The target is a NIPSNAP protein from Jiangella.

Target sequence: MITCVVTYTVDPRKIADFERFAQRWMSLVNEHGGTHHGYFLPSEGASDQALALFSFPSLAAYEEYRALFGVHPDFVAADAIRDESGCVLRYERTFMRPLLP

Starting nanobody, numbered sequentially along the chain: QVQLQESGGGLVQAGGSLRLSCAASGSIRDFKRTGWYRQAPGKEREFVAAIYSGDITAYADSVKGRFTISRDNAKNTVYLQMNSLKPEDTAVYYCAVSPSGSWEYGYWGQGTQVTVSS

In silico complex, binder last:
């Protein structure tokens, strides 16, 4: 089991667009071999930082999910929200070993 | 390494048309996304259009119905057909591509000037 940690820098003026993007993406992960643990949005402190956490059984399962990017219509629709709005300015991904209860 | 070259910009009267081209060269040939962006003086760069695998497209609201993005895979080239041009379309137009794996625009062209006179 591996967990992908995605740190986003978002445009604070476009949080509503980021929320629409995030809601679509949670479904995509859950439907395509992963488990999404949620998005965490700006509240107190930095106004432009968001976090997402999701897990796959292996890096091989993650790569199968990644193969759908830019190809599967539902993935493209979610990407179009991000592209058309410009809500995500930057992001970084880190793969971590989960330690869960 | 990928190099992008935009062409087809120029001066055109309002109501006219231009076709921009973005030719890709280098070692990466399978782009998951190619996009067009534009920047007018003193303004932030804004999204214009994108084309994805399977020729699925997205457009900014300001250009829908007037601009069409398309691809010629044999030439490794993406086009932006711009019709019914308005003075507000005046900008430097940039193409950008996302290579596999990251969905960031990893490579940007140098831009081509489009000027629409009234």
């Amino acid at each position: 089991m591996i967990t992908c940690v995605v740190t986003y820098t978002v445009d604070p003026r476009k949080i509503a667009d980021f929320e629409r993007f995030a809601q679509r993406w949670m479904s995509l992960v859950n439907e395509h071999g992963g488990t999404h643990h949620g998005y965490f949005l700006p509240s107190e402190g930095a106004s432009d930082q968001a976090l997402a956490l999701f897990s796959f059984p292996s890096l091989a399962a993650y790569e199968e999910y990644r193969a759908l990017f830019g190809v599967h219509p539902d993935f493209v629709a979610a990407d179009a929200i991000r592209d058309e709005s410009g809500c995500v300015l930057r992001y970084e991904r880190t793969f971590m070993r989960p330690l869960l209860p | 390494q990928v190099q992008l070259q935009e062409s087809g910009g120029g001066l055109v009267q309002a109501g006219g048309s231009l076709r921009l081209s973005c030719a890709a060269s280098g070692s990466i040939r399978d782009f998951k996304r190619t996009g067009w962006y534009r920047q007018a003086p003193g303004k932030e760069r804004e999204f214009v259009a994108a084309i994805y695998s399977g020729d699925i497209t997205a457009y900014a609201d300001s250009v829908k119905g007037r601009f069409t993005i398309s691809r010629d895979n044999a030439k490794n080239t993406v086009y932006l057909q711009m019709n019914s041009l308005k003075p507000e379309d005046t900008a430097v137009y940039y193409c950008a591509v996302s290579p596999s794996g990251s969905w960031e625009y990893g490579y940007w062209g140098q831009g081509t000037q489009v000027t629409v006179s009234s």

All structures and outcomes here are computed predictions, not laboratory measurements.

## Trial 1: Position 53

What happens on mutating the binder's serine 53 to isoleucine, in CDR2? The starting design has no reliably modelled binding position, so Ser53 has no dependable contacts.

Predicted stability stays about the same. The binding position remains uncertain, and the mutation is not kept.

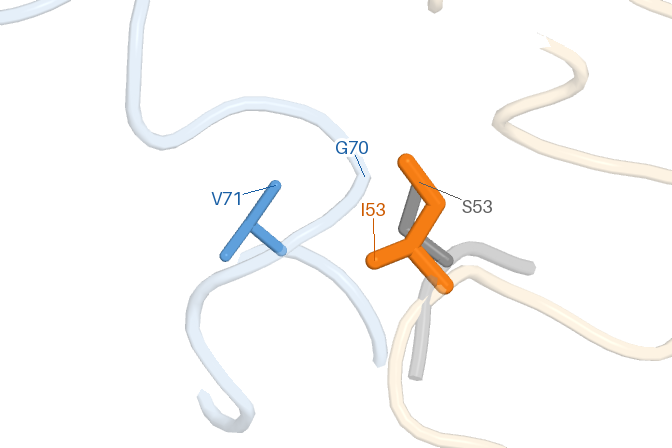
Serine 53 to isoleucine with target Gly70 and Val71, showing the old side chain in gray, the new one in orange and target residues in blue. Dashes in these pictures mark polar contacts in a single prediction; the discussion ignores those that don't recur across predictions.

## Trial 2: Positions 52 and 56

What follows from mutating the binder's tyrosine 52 to glycine and isoleucine 56 to leucine? Neither CDR2 residue has an established partner.

The pair is predicted to destabilize the complex and is dropped. Glycine gives up an aromatic ring, but without a trustworthy pose, contacts cannot explain the result.

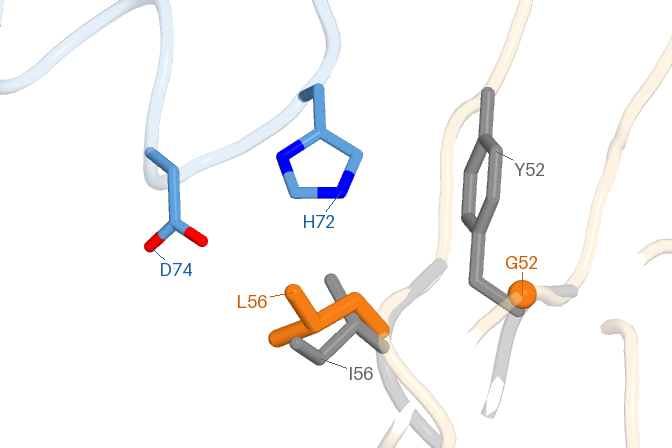
Tyrosine 52 to glycine and isoleucine 56 to leucine with target His72 and Asp74, the old binder laid onto the new pose.

## Trial 3: Positions 52 and 56

How does the starting binder respond to mutating tyrosine 52 to lysine and isoleucine 56 to proline?

These mutations are predicted to destabilize the complex and are discarded. Lysine adds charge and proline constrains the backbone, but the docking is too uncertain to blame either.

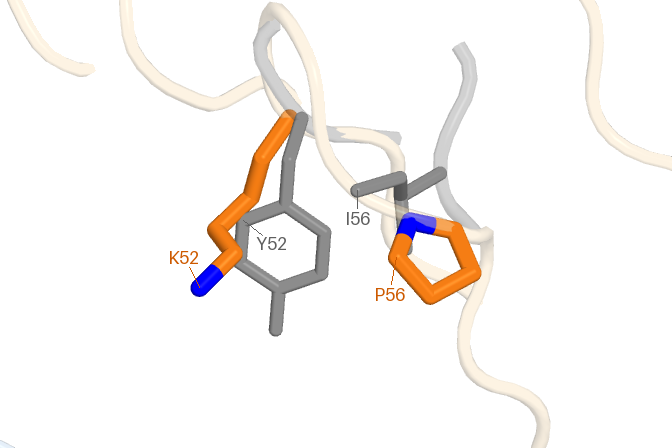
Tyrosine 52 to lysine and isoleucine 56 to proline, the old binder laid onto the new pose, with no target residue close enough to draw.

## Trial 4: Positions 52 and 105

What about the binder's tyrosine 52 to isoleucine with tyrosine 105 to phenylalanine, in CDR3? Neither tyrosine has known contacts.

The variant is predicted to destabilize the complex and is set aside, still without a settled pose. All three pairs replacing Tyr52 have lost ground, hinting that it matters, though none isolates it.

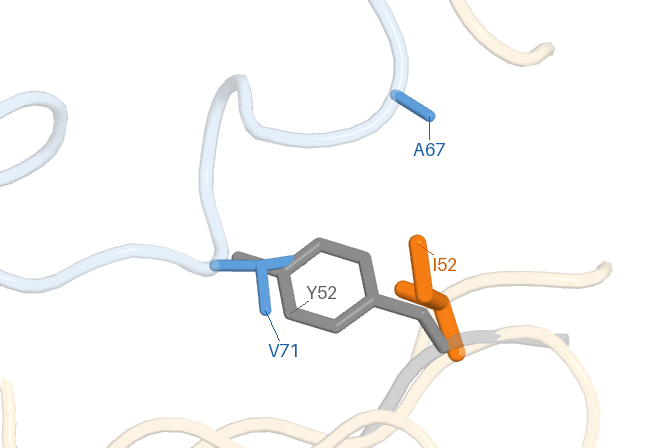
Tyrosine 52 to isoleucine with target Ala67 and Val71, the old binder laid onto the new pose.

## Trial 5: Position 101

What does mutating the binder's glycine 101 to serine do? This CDR3 residue has no defined partner.

The prediction is essentially unchanged. The small polar side chain leaves the docking unresolved, and the starting sequence remains the best design so far.

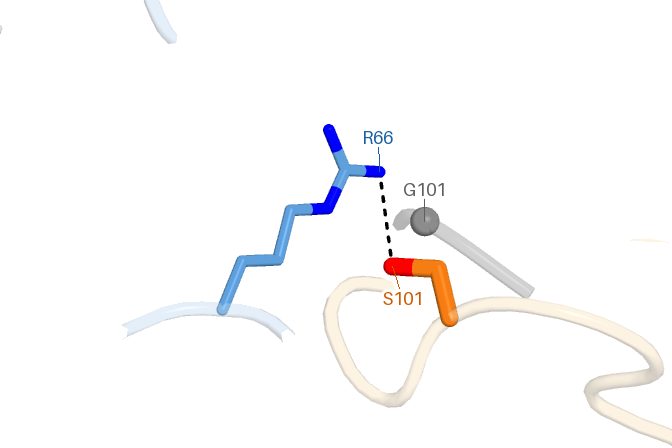
Glycine 101 to serine with target Arg66.

## Trial 6: Position 32

What is the effect of mutating the binder's lysine 32 to tyrosine? This CDR1 lysine has no reliable contacts.

The mutation is predicted to stabilize the complex greatly and is carried forward. A credible pose appears, with Tyr32 resting against target Phe69 and Gly70 and hydrogen bonding to Asp79. A ring probably suits this nonpolar patch better than a flexible, charged chain.

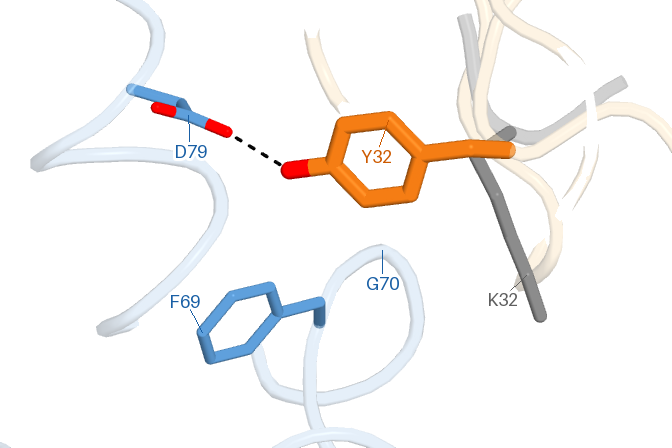
Lysine 32 to tyrosine with target Phe69, Gly70 and Asp79.

## Trial 7: Positions 33 and 56

What comes of mutating the binder's arginine 33 to lysine and isoleucine 56 to leucine? Arg33 forms salt bridges with target Asp79 and Asp83, while Ile56 lies against Val71, Pro73 and Val76.

Together they are predicted to stabilize the complex by a wide margin, and both are kept. Lys33 retains the salt bridges, despite nearing the target's positive Arg82, and Leu56 covers the same three residues.

Elsewhere in the binder, Tyr32 now packs against target Asp79, Tyr52 shifts its hydrogen bond from Asp83 to Asp79, and Tyr105 gains one to Asp83. The fit around these aspartates may have improved, but neither mutation can be credited alone.

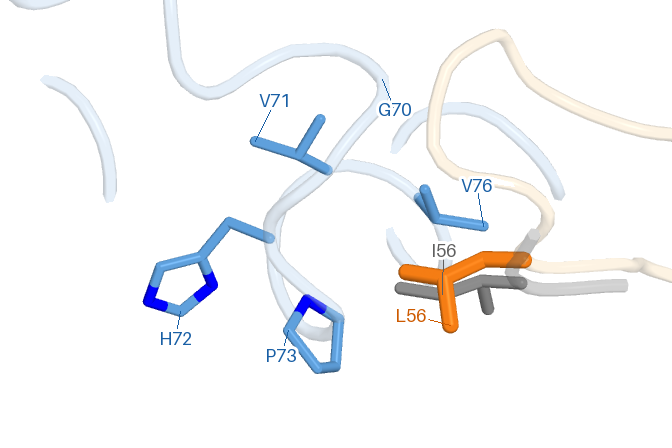
Isoleucine 56 to leucine with target Val71, His72, Pro73 and Val76.

## Trial 8: Positions 56 and 101

How do the binder mutations leucine 56 to lysine and glycine 101 to leucine fare? Leu56 covers target Val71, Pro73 and Val76, and Gly101 only grazes Arg66 and Arg93.

The pair is predicted to destabilize the complex severely and is rejected. Lys56 keeps only target Val76, while Leu101 makes a backbone hydrogen bond to Arg66. Putting charge on a hydrophobic patch is a plausible cause, although the two effects cannot be separated.

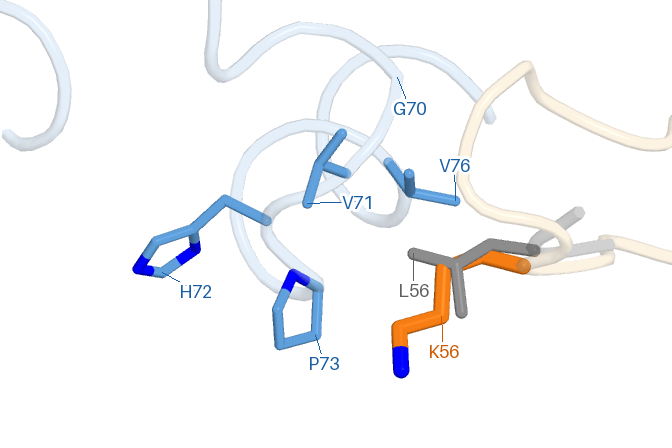
Leucine 56 to lysine with target Val71, Pro73 and Val76.

## Trial 9: Position 56

What if the only mutation is the binder's leucine 56 to alanine, at the same valine and proline patch on the target?

This is predicted to destabilize the complex, so leucine stays. Ala56 reaches target Val76 but loses Val71 and Pro73. Being nonpolar is apparently not enough: the side chain also needs the length to span the patch.

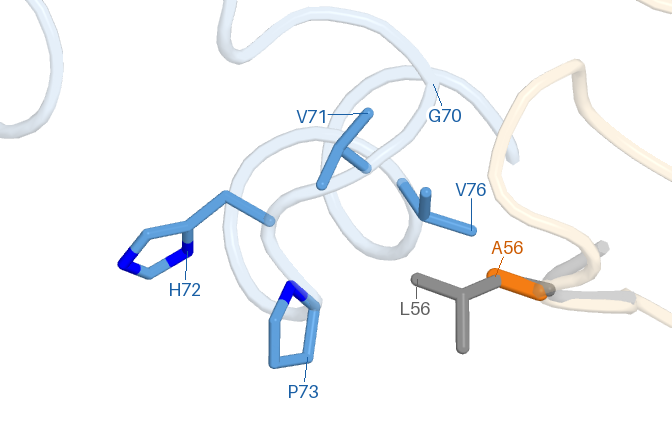
Leucine 56 to alanine with target Val71, Pro73 and Val76.

## Trial 10: Positions 53 and 103

What results from mutating the binder's serine 53 to isoleucine and tryptophan 103 to glutamine? Ser53 brushes target Gly70 and Val71. Trp103, in CDR3, packs against Trp25, Phe69, Arg82 and Tyr91, with a backbone hydrogen bond to Tyr91.

The combination is predicted to stabilize the complex and becomes the best design so far. Ile53 settles against target Gly70, which binder Tyr32 no longer covers. Gln103 keeps its contacts with target Phe69 and Tyr91, adding a hydrogen bond to Asp79 and a backbone one to Arg82.

Two like-charge encounters also disappear: binder Lys33 with target Arg82, and binder Asp61 with target Glu84. Either mutation could be responsible, since trial 1 tested Ile53 only in a design without a clear pose.

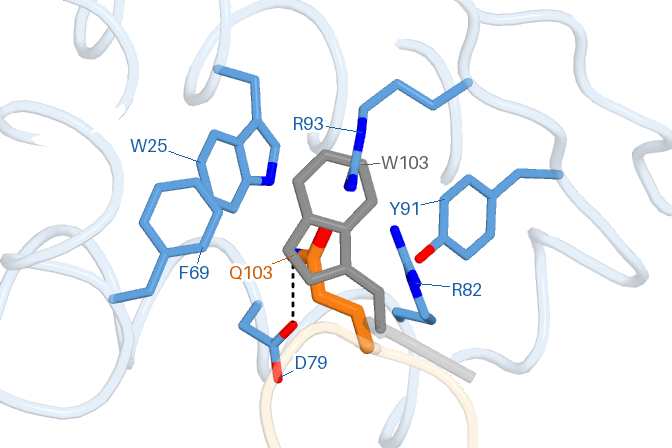
Tryptophan 103 to glutamine with target Trp25, Phe69, Asp79, Arg82 and Tyr91.

## Trial 11: Position 32

What happens with the binder's tyrosine 32 to leucine? Tyr32 touches target Phe69 and Asp79 and hydrogen bonds to the latter.

Predicted stability hardly moves, and tyrosine is retained. Leu32 keeps only target Phe69, while the binder's CDR3 gains hydrogen bonds to Arg66 and Arg93. These may compensate, or covering Phe69 may matter more than the tyrosine's hydrogen bond.

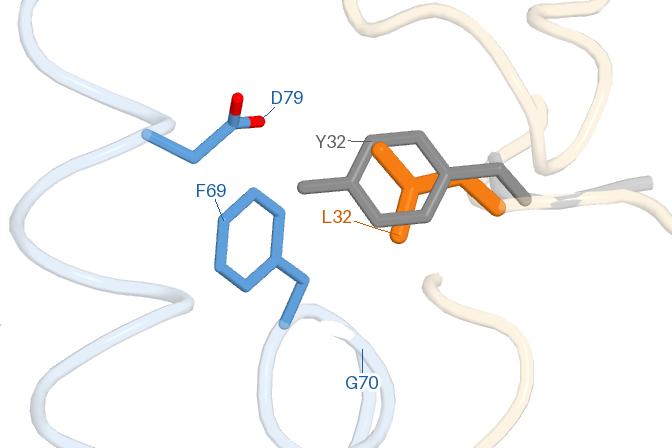
Tyrosine 32 to leucine with target Phe69, Gly70 and Asp79.

## Trial 12: Positions 33 and 52

What do the binder mutations lysine 33 to tyrosine and tyrosine 52 to glutamate do? Lys33 pairs with target Asp79 and Asp83. Tyr52 lies against Gly70, Val76 and Asp79, hydrogen bonding to the last.

They are predicted to destabilize the complex sharply and are dropped. The binder no longer docks in a dependable position. Removing a positive charge and adding a negative one beside the target's aspartates probably disrupts the site, though each mutation's share is unknown.

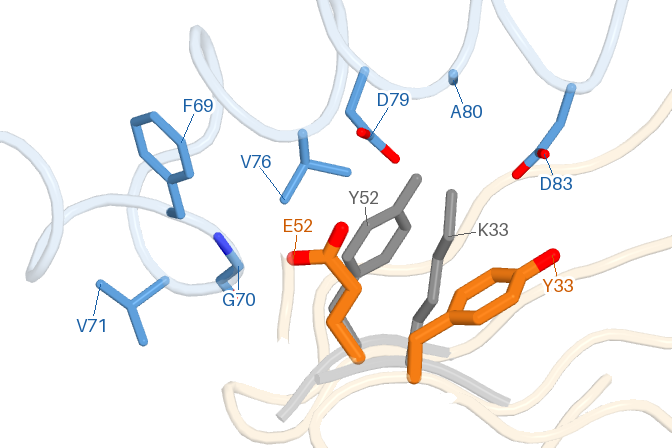
Lysine 33 to tyrosine and tyrosine 52 to glutamate with target Val76, Asp79 and Asp83, the variant laid onto the earlier pose.

## Trial 13: Position 103

How does the binder's glutamine 103 to phenylalanine compare? Gln103 packs against target Phe69 and Tyr91 and hydrogen bonds to Asp79, with backbone bonds to Arg82 and Tyr91.

The complex is predicted to be about equally stable, so glutamine stays. Phe103 keeps only the hydrogen bond to target Tyr91 but extends its packing to Trp25, Asp79 and Arg82. Binder Asp61 again approaches target Glu84. Broader packing seems to offset the lost polar contacts.

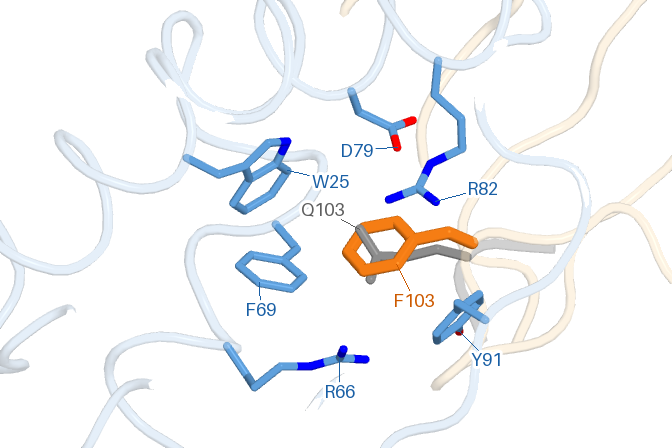
Glutamine 103 to phenylalanine with target Trp25, Phe69, Asp79, Arg82 and Tyr91.

## Trial 14: Position 102

What follows from mutating the binder's serine 102 to arginine? This CDR3 serine has only glancing contact with target Arg66 and Tyr91.

The mutation is predicted to destabilize the complex and is not kept. Arg102 finds no lasting partner, and its neighbour Gln103 loses both its backbone bond to target Arg82 and its packing on Tyr91. A long positive side chain may unsettle the loop beside this arginine-rich surface.

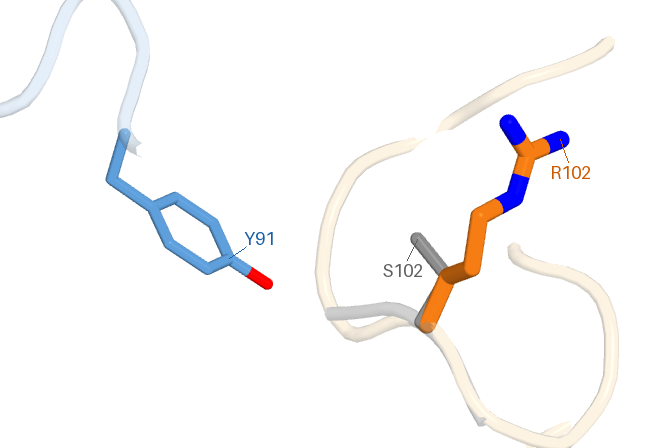
Serine 102 to arginine with target Tyr91.

## Trial 15: Position 101

What about the binder's glycine 101 to tryptophan, where glycine just skims target Arg66 and Arg93?

Little change in stability is predicted, and glycine remains. Trp101 packs against target Tyr62, Arg66, Phe69 and Arg93. However, binder Gln103 loses its contact with Phe69 and its bonds to Asp79 and Arg82, and binder Lys33 nears Arg82 again. The gains and losses appear to cancel.

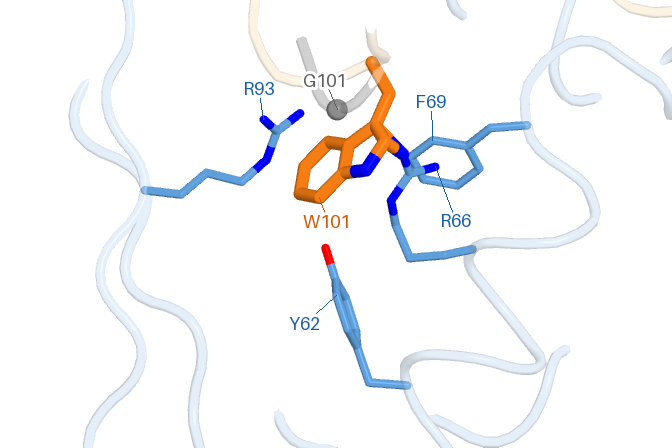
Glycine 101 to tryptophan with target Tyr62, Arg66, Phe69 and Arg93.

## Trial 16: Positions 103 and 104

What results from the binder's glutamine 103 to phenylalanine together with glutamate 104 to aspartate? Gln103 has the contacts described in trial 13, while Glu104 lies against target Tyr91 and hydrogen bonds to its backbone.

The pair leaves predicted stability roughly level and is not adopted. Phe103 packs as in trial 13. The shorter Asp104 still touches target Tyr91 but loses the hydrogen bond, which therefore seems dispensable here.

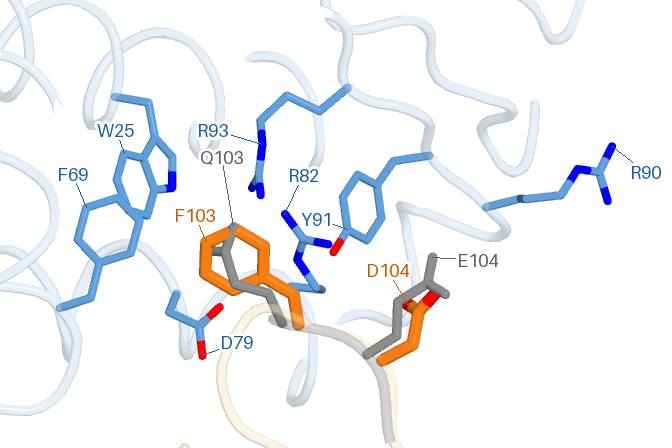
Glutamine 103 to phenylalanine and glutamate 104 to aspartate with target Trp25, Phe69, Arg90 and Tyr91.

## Trial 17: Position 33

What is the effect of mutating the binder's lysine 33 to glutamate? Lys33 forms salt bridges with target Asp79 and Asp83.

The charge reversal is predicted to destabilize the complex strongly and is rejected. The binder adopts a different pose, with Glu33 pairing with target Arg66 and Arg93. Repulsion from the aspartates probably displaces it, and the new salt bridges do not make up the loss.

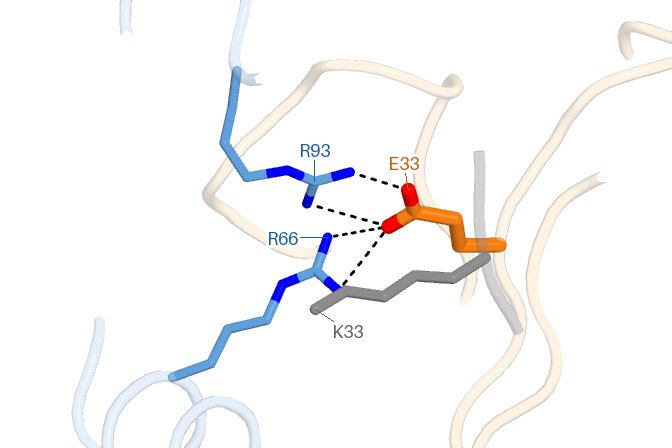
Lysine 33 to glutamate with target Arg66 and Arg93, the old binder laid onto the new pose.

## What the predictions favor

The best design overall comes from trial 10, carrying Tyr32, Lys33, Ile53, Leu56 and Gln103. It is predicted to form a far more stable complex than the starting nanobody, with a confidently modelled interface.

Final sequence: QVQLQESGGGLVQAGGSLRLSCAASGSIRDFYKTGWYRQAPGKEREFVAAIYIGDLTAYADSVKGRFTISRDNAKNTVYLQMNSLKPEDTAVYYCAVSPSGSQEYGYWGQGTQVTVSS

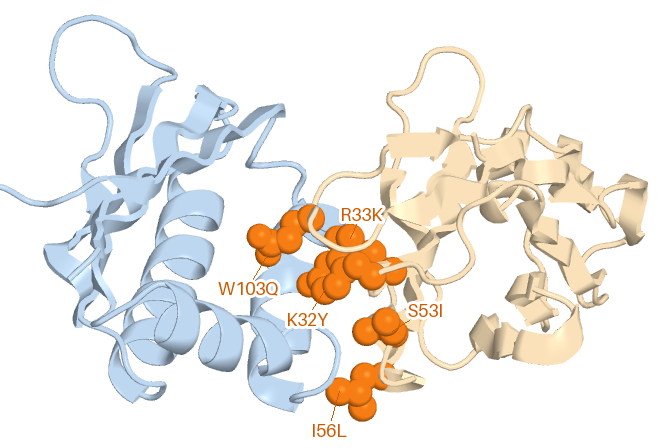
The final complex, with the target pale blue, the binder pale orange and side chains that differ from the start as orange spheres.

The predictions favor a positive charge at binder position 33, facing target Asp79 and Asp83. Binder tyrosines supply hydrogen bonds around it: Tyr32 and Tyr52 to Asp79, and Tyr37 and Tyr105 to Asp83. The framework also contributes untested contacts, with Phe47 against target Asp83 and Glu84, and Glu44 paired with target Arg13.

Nonpolar coverage is favored alongside this charged site. Binder position 32 takes tyrosine or leucine against target Phe69, Ile53 sits on Gly70, and position 56 prefers a leucine-sized hydrophobe across Val71, Pro73 and Val76. Position 103 accepts glutamine or phenylalanine, both keeping a backbone hydrogen bond to target Tyr91.

In the binder, the predictions argue against a negative charge at 33, alanine at 56 and arginine at 102. Lysine at 56 and replacement of Tyr52 also look unfavorable, though they were tested only alongside other mutations. Extra bulk at 101 offers no predicted gain when it costs a neighbour its contacts.